The target is a bacterial protein containing a Roadblock/LAMTOR2 domain. Its binding site is a helical surface beside a short loop, where hydrophobic side chains lie among charged ones.

Target sequence: MAKLDQLIREIQTELGADFLYMEVVGSDGLSIAGANLTSLDVAAVAARLTMVVKLAGKVADKLNLGEVEENLITVDKGYSLMHELGDGSYFVVLGLARDAALGVARMLMKDYSEQLWDAIPR

The starting design is a 66-residue helical minibinder: SSDFIEVRVLAEVVDEGVAIARRRAAEGDPEEAEEIIRKFMRLFDQFLDGEISFDEAVDRVRALVQ

A model of the two together, with the target as the first chain:
Amino acid sequence: MAKLDQLIREIQTELGADFLYMEVVGSDGLSIAGANLTSLDVAAVAARLTMVVKLAGKVADKLNLGEVEENLITVDKGYSLMHELGDGSYFVVLGLARDAALGVARMLMKDYSEQLWDAIPR
Amino acid sequence: SSDFIEVRVLAEVVDEGVAIARRRAAEGDPEEAEEIIRKFMRLFDQFLDGEISFDEAVDRVRALVQ
């Protein structure tokens, strides 16, 4: 847990003003760690986006597209980037400002993915 | 097709249930709210995997929030 919190703080620092929230979410829909600079109810965000991730996985399976790595929701107020960890039993949701550089965020998710997965108590 | 409609309706039923569970957490029972959400996701998985029917999944989700 302390390592997971440290990794989240590192990502928050790298993103600076672009960072809105980050949650590490299990397939049970519950967040186990995160940071939130918004007024959002992150427990509701976690549960709701878990359904999005599960449905995307089912669609990819039905269409024989391979494993889902990322989901992205682009809205007026920003981005919600979801990145699967390890065997897909956990994912990250990363909330970003609308003017964020998605390439940087994607690079951070790639660079931190293994460390985040290894830091999950399981 | 009917599969898409059922998935969408079930997701909406679960979303309403999440709102209710979050209100219960705000009223001072956060562990019950977490357990209910965990059960929602199990039911959603079971439906997506074909283990239970649409009607059974809806009935069970609604029962959890009553």

The target's loop spans Ser27 to Leu30, and its helical surface runs from Ala43 to Lys58. The binder faces them with its first two helices. All structures and outcomes here come from computation, not from experiment.

Each design is compared with the template, the best design so far, which changes only when an improvement is adopted. Replacements are always in the binder, and target residues are identified as such.

Gly17, in the binder's first helix, has no steady contact with the target. What is the expected binding outcome of p.Gly17Leu?

Prediction: Probably unchanged binding. Leucine makes no steady contact either, which likely explains why it matters so little despite some shuffling of contacts elsewhere. The starting design remains the template.

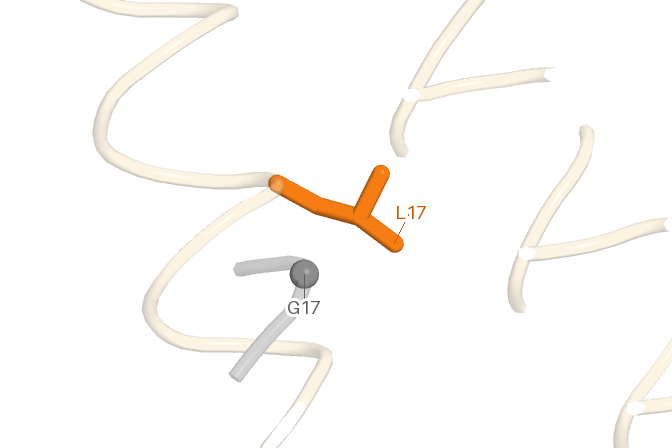
The p.Gly17Leu site, with old side chains gray, new ones orange and target residues blue, though none is near enough to appear here. Throughout, dashed lines are the polar contacts of just the one model drawn; the text counts only contacts that most of the models share.

Asp45, in the second helix, rests against target Lys54 and forms a salt bridge with it. Does the p.Asp45Trp variant bind more tightly than the template?

Prediction: No, far less tightly. The model cannot place the binder with confidence. Tryptophan removes the negative charge and adds a bulky ring, and either could be responsible.

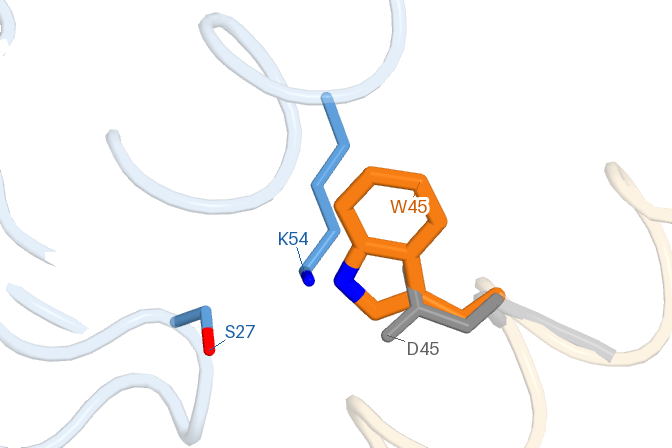
The p.Asp45Trp variant overlaid on the template's pose, with target Ser27 and Lys54.

Binder Asp15 and Arg38 form salt bridges with target Arg48 and Asp28, respectively. Binder Ile37 touches target Leu30, while binder Met41 nestles among target Asp28, Ala47, Thr50, Met51 and Lys54. Do p.Asp15Lys, p.Ile37Lys, p.Arg38Tyr and p.Met41Leu together compromise binding?

Prediction: Yes, severely. No reliable binding arrangement emerges. The set removes charge pairs and alters hydrophobic packing at once, so no single replacement can be blamed.

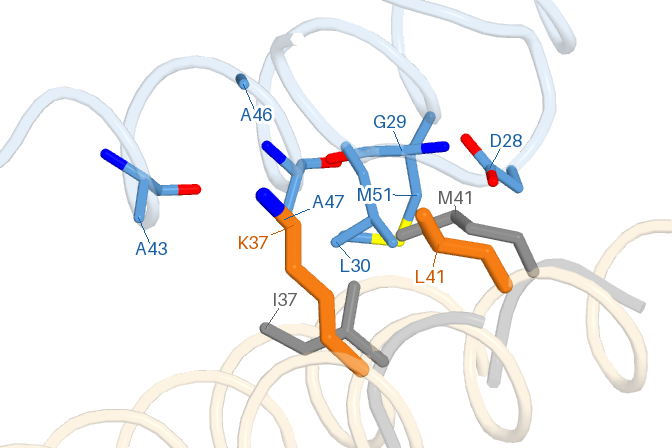
The p.Met41Leu and p.Ile37Lys replacements overlaid on the template's pose, near target Asp28, Leu30, Ala47 and Met51.

Val14, in the first helix, lies against target Met51. How is p.Val14His expected to affect binding?

Prediction: Probably diminished binding. The binder's placement becomes uncertain. A polar ring is plausibly a poor partner for methionine's greasy side chain.

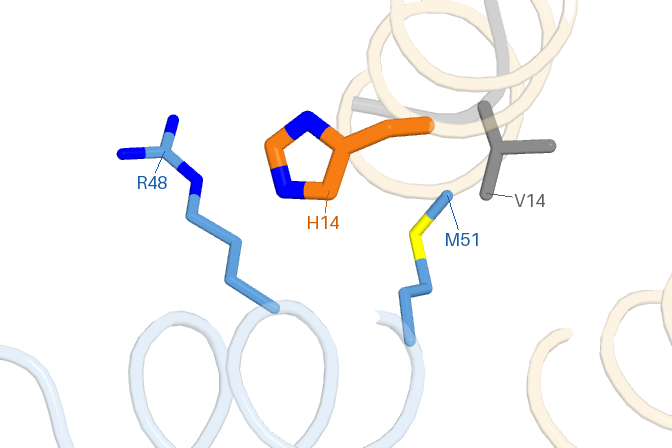
The p.Val14His replacement beside target Arg48 and Met51.

The template thus still has Val14 against target Met51. Does p.Val14Ile make the binder hold more tightly?

Prediction: Yes, more tightly. Isoleucine keeps the Met51 contact, although binder Leu48 loses a backbone hydrogen bond to target Lys58. One extra carbon probably fills the space better while keeping it nonpolar. This design becomes the template.

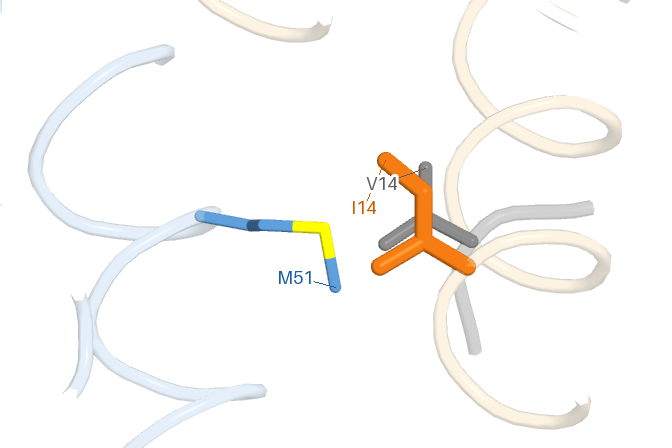
The p.Val14Ile replacement beside target Met51.

Arg38, in the second helix, lies across target Asp28 and Leu30 and pairs its charge with Asp28. Does p.Arg38His compromise binding?

Prediction: Yes, badly. The complex has no dependable modelled structure. Histidine is shorter and mostly neutral, so it probably cannot sustain the salt bridge.

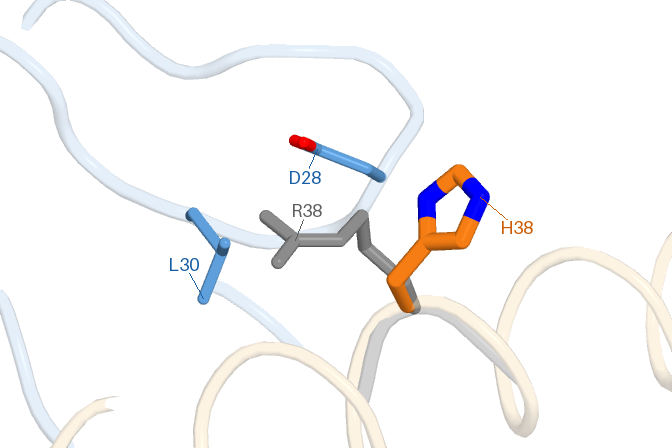
The p.Arg38His replacement with target Asp28 and Leu30.

Binder Val7 touches target Leu55, and binder Ile37 touches target Leu30. The binder's Asp45 and Asp49 pair with target Lys54 and Lys58, respectively. What outcome is expected from combining p.Val7Tyr, p.Ile37Ser, p.Asp45Lys and p.Asp49Glu?

Prediction: Probably much diminished binding. The model finds no convincing fit. Placing a lysine opposite target Lys54 and shrinking the partner of Leu30 are both plausible causes, but this design cannot separate them from the other changes.

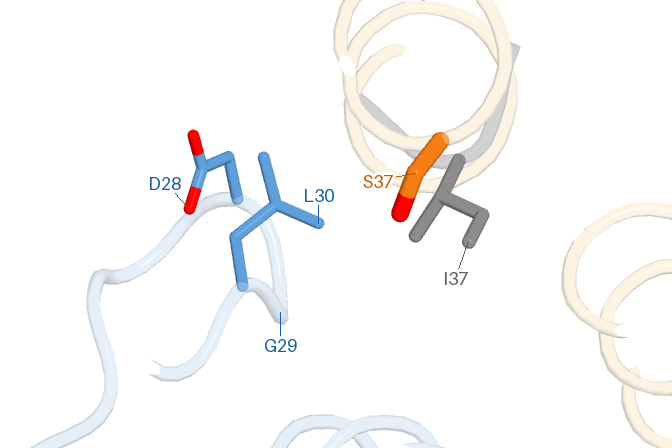
The p.Ile37Ser replacement by target Asp28, Gly29 and Leu30.

Phe44, in the second helix, presses against target Met51 and Lys54. Does the p.Phe44Ile variant bind more tightly than the template?

Prediction: No, far less tightly. Isoleucine reaches Met51 but not Lys54. Binder Ala11 and Leu48 also lose touch with target Met51 and Leu55, respectively, and contacts gained elsewhere do not compensate. The broad ring seems to cover a surface that a smaller hydrophobic group cannot.

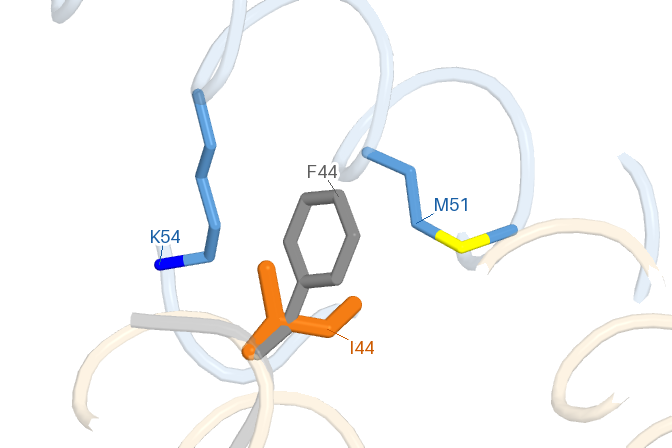
The p.Phe44Ile replacement with target Met51 and Lys54.

Binder Arg38 still touches target Leu30 and forms its salt bridge with target Asp28. Does p.Arg38Gln compromise binding?

Prediction: Yes, severely. The binder's position is left unresolved. Glutamine can donate hydrogen bonds but has no charge, and together with the histidine result this suggests that the loop favors a long, positive side chain.

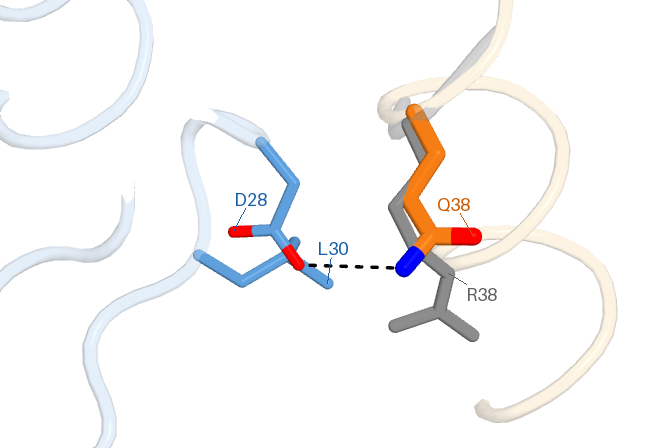
The p.Arg38Gln replacement with target Asp28 and Leu30.

Binder Met41 sits amid target Asp28, Ala47, Thr50, Met51 and Lys54, and binder Leu48 leans on target Lys54 and Leu55. What is the expected binding outcome of p.Met41Arg with p.Leu48Lys?

Prediction: Probably greatly diminished binding. No trustworthy complex is obtained. Both replacements put positive charge into hydrophobic contacts near target Lys54, which may be unfavorable, though their separate effects are unknown.

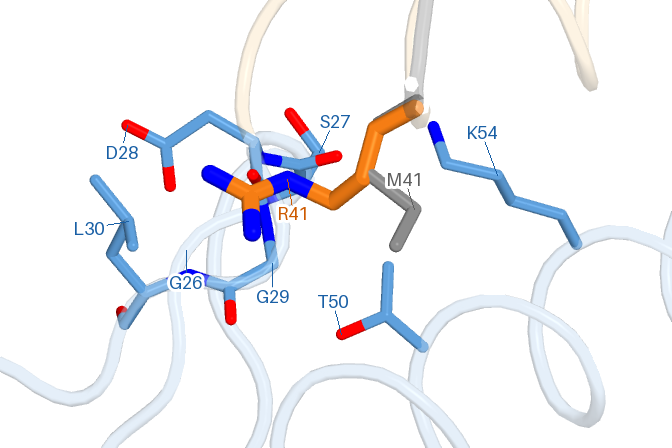
The p.Met41Arg replacement overlaid on the template's pose, near the target loop from Gly26 to Leu30, Thr50 and Lys54.

Leu48, in the second helix, retains its contacts with target Lys54 and Leu55. Does p.Leu48Asn tighten binding?

Prediction: No, it loosens it. Asparagine gives up that packing, while a backbone hydrogen bond to target Lys58 appears and binder Phe44 now touches Leu55. These gains apparently do not make up for leucine's hydrophobic fit.

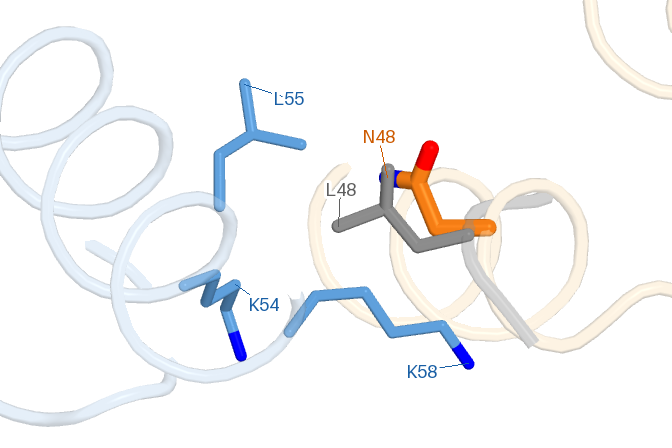
The p.Leu48Asn replacement with target Lys54, Leu55 and Lys58.

Binder Ile14 touches target Met51, binder Glu34 touches target Leu30, and binder Met41 spans the target's loop and helix. Phe54, in the binder's third helix, has no steady target contact. Do p.Ile14Val, p.Glu34Lys, p.Met41Ile and p.Phe54Leu together compromise binding?

Prediction: Yes, substantially. Val14 and Lys34 keep their predecessors' partners, but Ile41 no longer reaches target Ala47 or Met51, and binder Ala11 also loses Met51. Thinner packing there may explain the result, although the set isolates no replacement.

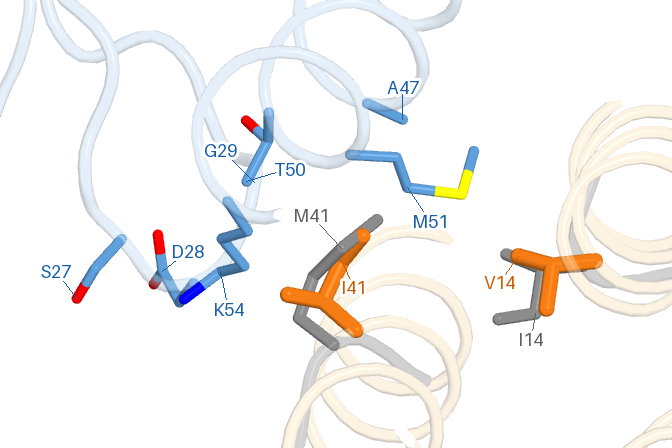
The p.Met41Ile and p.Ile14Val replacements near target Asp28, Ala47, Thr50, Met51 and Lys54.

Asp15, in the first helix, touches target Arg48 and forms a salt bridge with it. What is the expected binding outcome of p.Asp15Gly?

Prediction: Probably improved binding. Glycine only grazes target Arg48 and Met51, while binder Glu12 takes over the salt bridge. Removing the side chain may give Arg48 room to settle without leaving its charge unpaired. The template now carries Ile14 and Gly15.

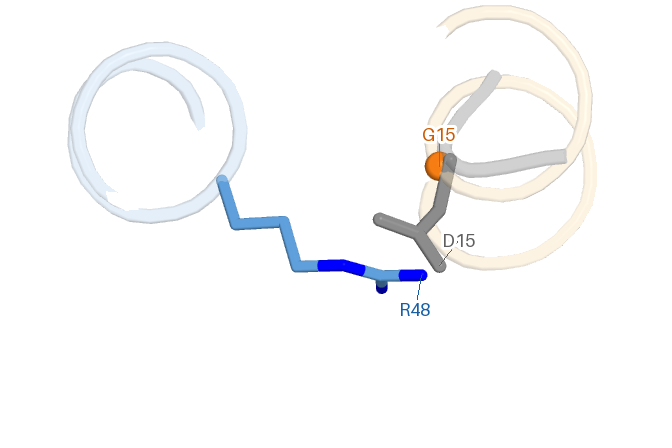
The p.Asp15Gly replacement beside target Arg48.

In this template, binder Met41 contacts target Asp28, Gly29, Ala47, Thr50, Met51 and Lys54. Does p.Met41Ile, on its own, give tighter binding?

Prediction: No, far weaker binding. Isoleucine keeps only Asp28 and Lys54. The salt bridge from binder Glu12 also disappears, as does the contact of binder Arg38 with target Leu30. Methionine's long, flexible chain probably reaches where a shorter, branched one cannot.

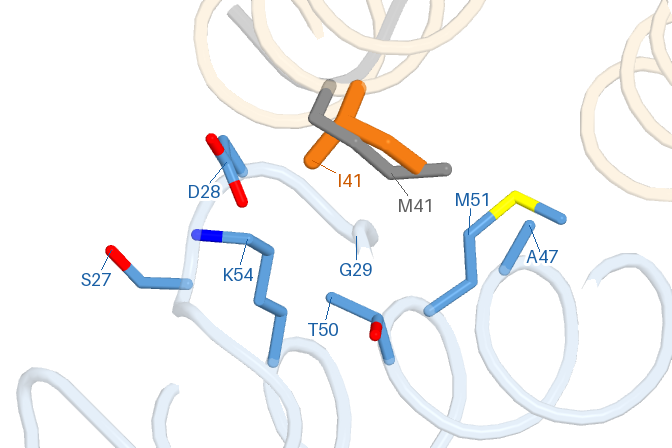
The p.Met41Ile replacement among target Asp28, Gly29, Ala47, Thr50, Met51 and Lys54.

Glu34 and Ile37, in the second helix, both rest on target Leu30. Does combining p.Glu34Leu and p.Ile37Phe compromise binding?

Prediction: Yes, severely. The model gives no credible placement. Hydrophobic groups might seem natural partners for leucine, but this pair may crowd the loop, and neither replacement is tested alone.

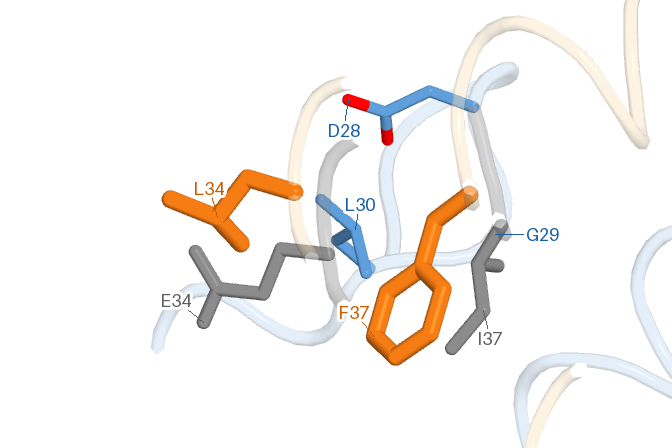
The p.Ile37Phe and p.Glu34Leu replacements by target Asp28, Gly29 and Leu30.

Binder Phe44 still covers target Met51 and Lys54. What is expected of p.Phe44Ile now that the template contains Gly15?

Prediction: Probably much diminished binding. This time the binder cannot be positioned reliably at all. The same loss in two backgrounds strengthens the inference that the ring's size and shape matter.

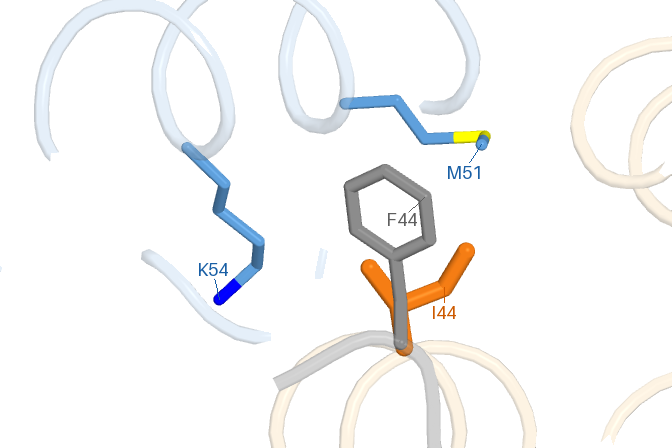
The p.Phe44Ile replacement beside target Met51 and Lys54.

Binder Leu48 continues to lie against target Lys54 and Leu55. Does the p.Leu48Tyr variant bind more tightly than the template?

Prediction: No, far less tightly. Tyrosine touches target Leu55 and Lys58 but leaves Lys54. That shift alone hardly explains so large a loss, but with the asparagine result it suggests a preference for a medium-sized, nonpolar side chain.

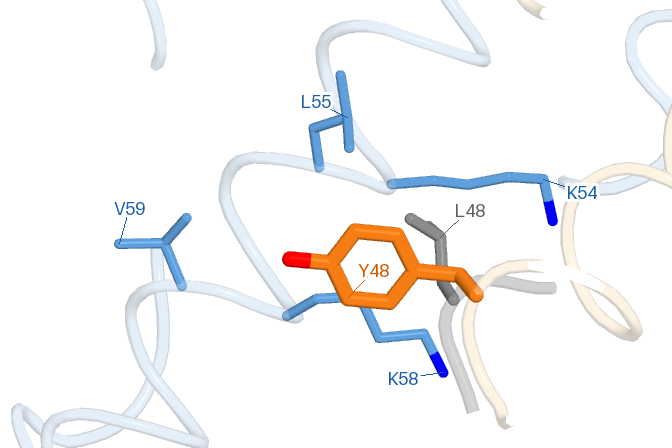
The p.Leu48Tyr replacement with target Lys54, Leu55, Lys58 and Val59.

Ala19, in the first helix, makes no steady target contact, while Glu34, in the second, touches target Leu30. Do p.Ala19Asp and p.Glu34Lys together compromise binding?

Prediction: No, they improve it. Asp19 forms a salt bridge with target Arg48, taking over from binder Glu12, and Lys34 keeps the Leu30 contact. The new charge pair may be better placed, or lysine may suit the acidic loop, but the credit cannot be divided. Both enter the template.

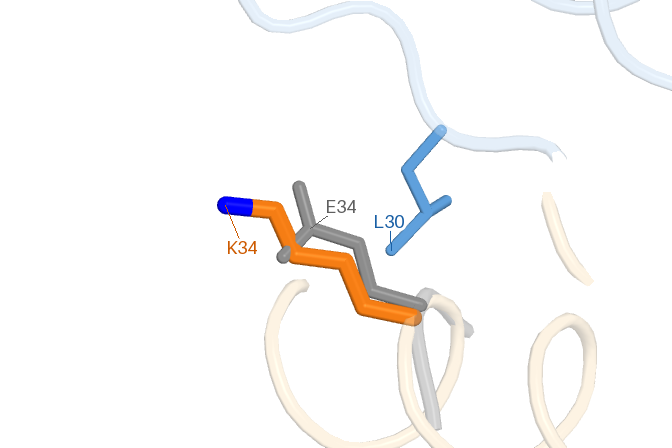
The p.Glu34Lys replacement beside target Leu30.

Val18, in the first helix, touches target Ala47. The binder's Asp3 and Glu27, in the same helix, and Ser53, in a loop, have no steady target contacts in this template. What is the expected outcome of p.Asp3Phe, p.Val18Ala, p.Glu27Gln and p.Ser53Thr together?

Prediction: Probably improved binding. Phe3 settles against target Leu55, Ala18 only brushes Ala47, and Gln27 and Thr53 stay clear of the target. Binder Arg22 gains contact with target Ala44, but loses its salt bridge to target Asp41 and approaches the like-charged target Arg48. Added hydrophobic packing from Phe3 is a plausible benefit, though it is not isolated. All four replacements are kept.

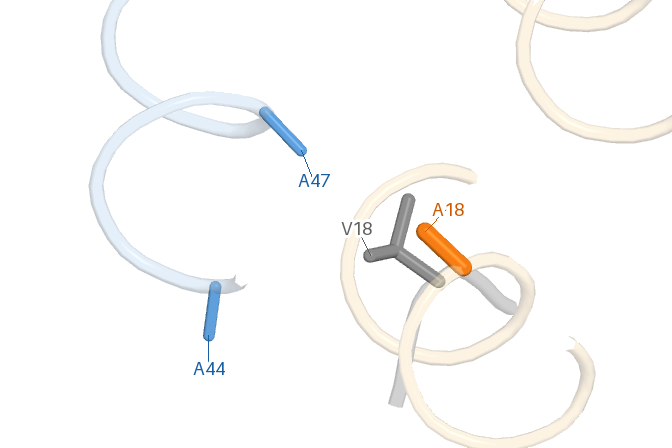
The p.Val18Ala replacement with target Ala44 and Ala47.

This is the best design overall, with a confidently modelled interface and much stronger predicted binding than the starting design. It carries p.Asp3Phe, p.Val14Ile, p.Asp15Gly, p.Val18Ala, p.Ala19Asp, p.Glu27Gln, p.Glu34Lys and p.Ser53Thr.

Final sequence: SSFFIEVRVLAEVIGEGADIARRRAAQGDPEEAKEIIRKFMRLFDQFLDGEITFDEAVDRVRALVQ

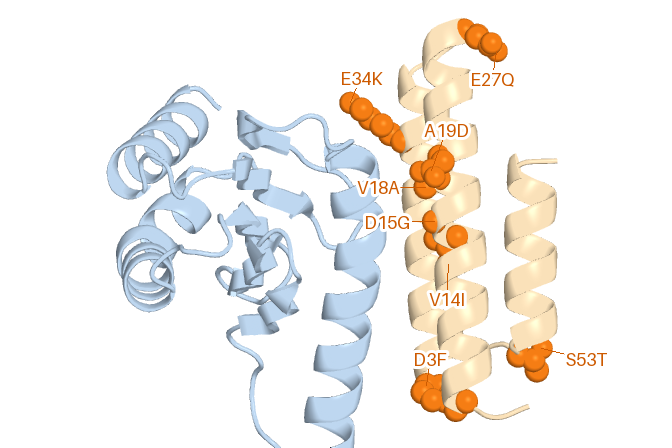
The whole final complex, with the target pale blue, the binder pale orange and side chains that differ from the start as orange spheres.

The predictions favor a well-fitted hydrophobic center around target Met51. In the binder, that means flexible Met41 spanning the loop and helix, aromatic Phe44 covering Met51 and Lys54, and Ile14 beside Met51. Binder Leu48 extends this patch to target Leu55. Binder Phe3 also meets Leu55 and Ile37 meets target Leu30, though neither position is tested alone.

Around that center, the predictions favor complementary charges: binder Arg38 for target Asp28, and binder Asp45 for target Lys54, with Asp49 pairing with target Lys58. Near target Arg48, they favor glycine at binder position 15 with an acidic partner nearby, which is Asp19 in the best design.

They argue against neutral replacements for binder Arg38, a bulky ring in place of Asp45, isoleucine at position 41 or 44, and polar side chains at 14 or 48. In these models, hydrophobicity helps only when the side chain's length and shape also fit.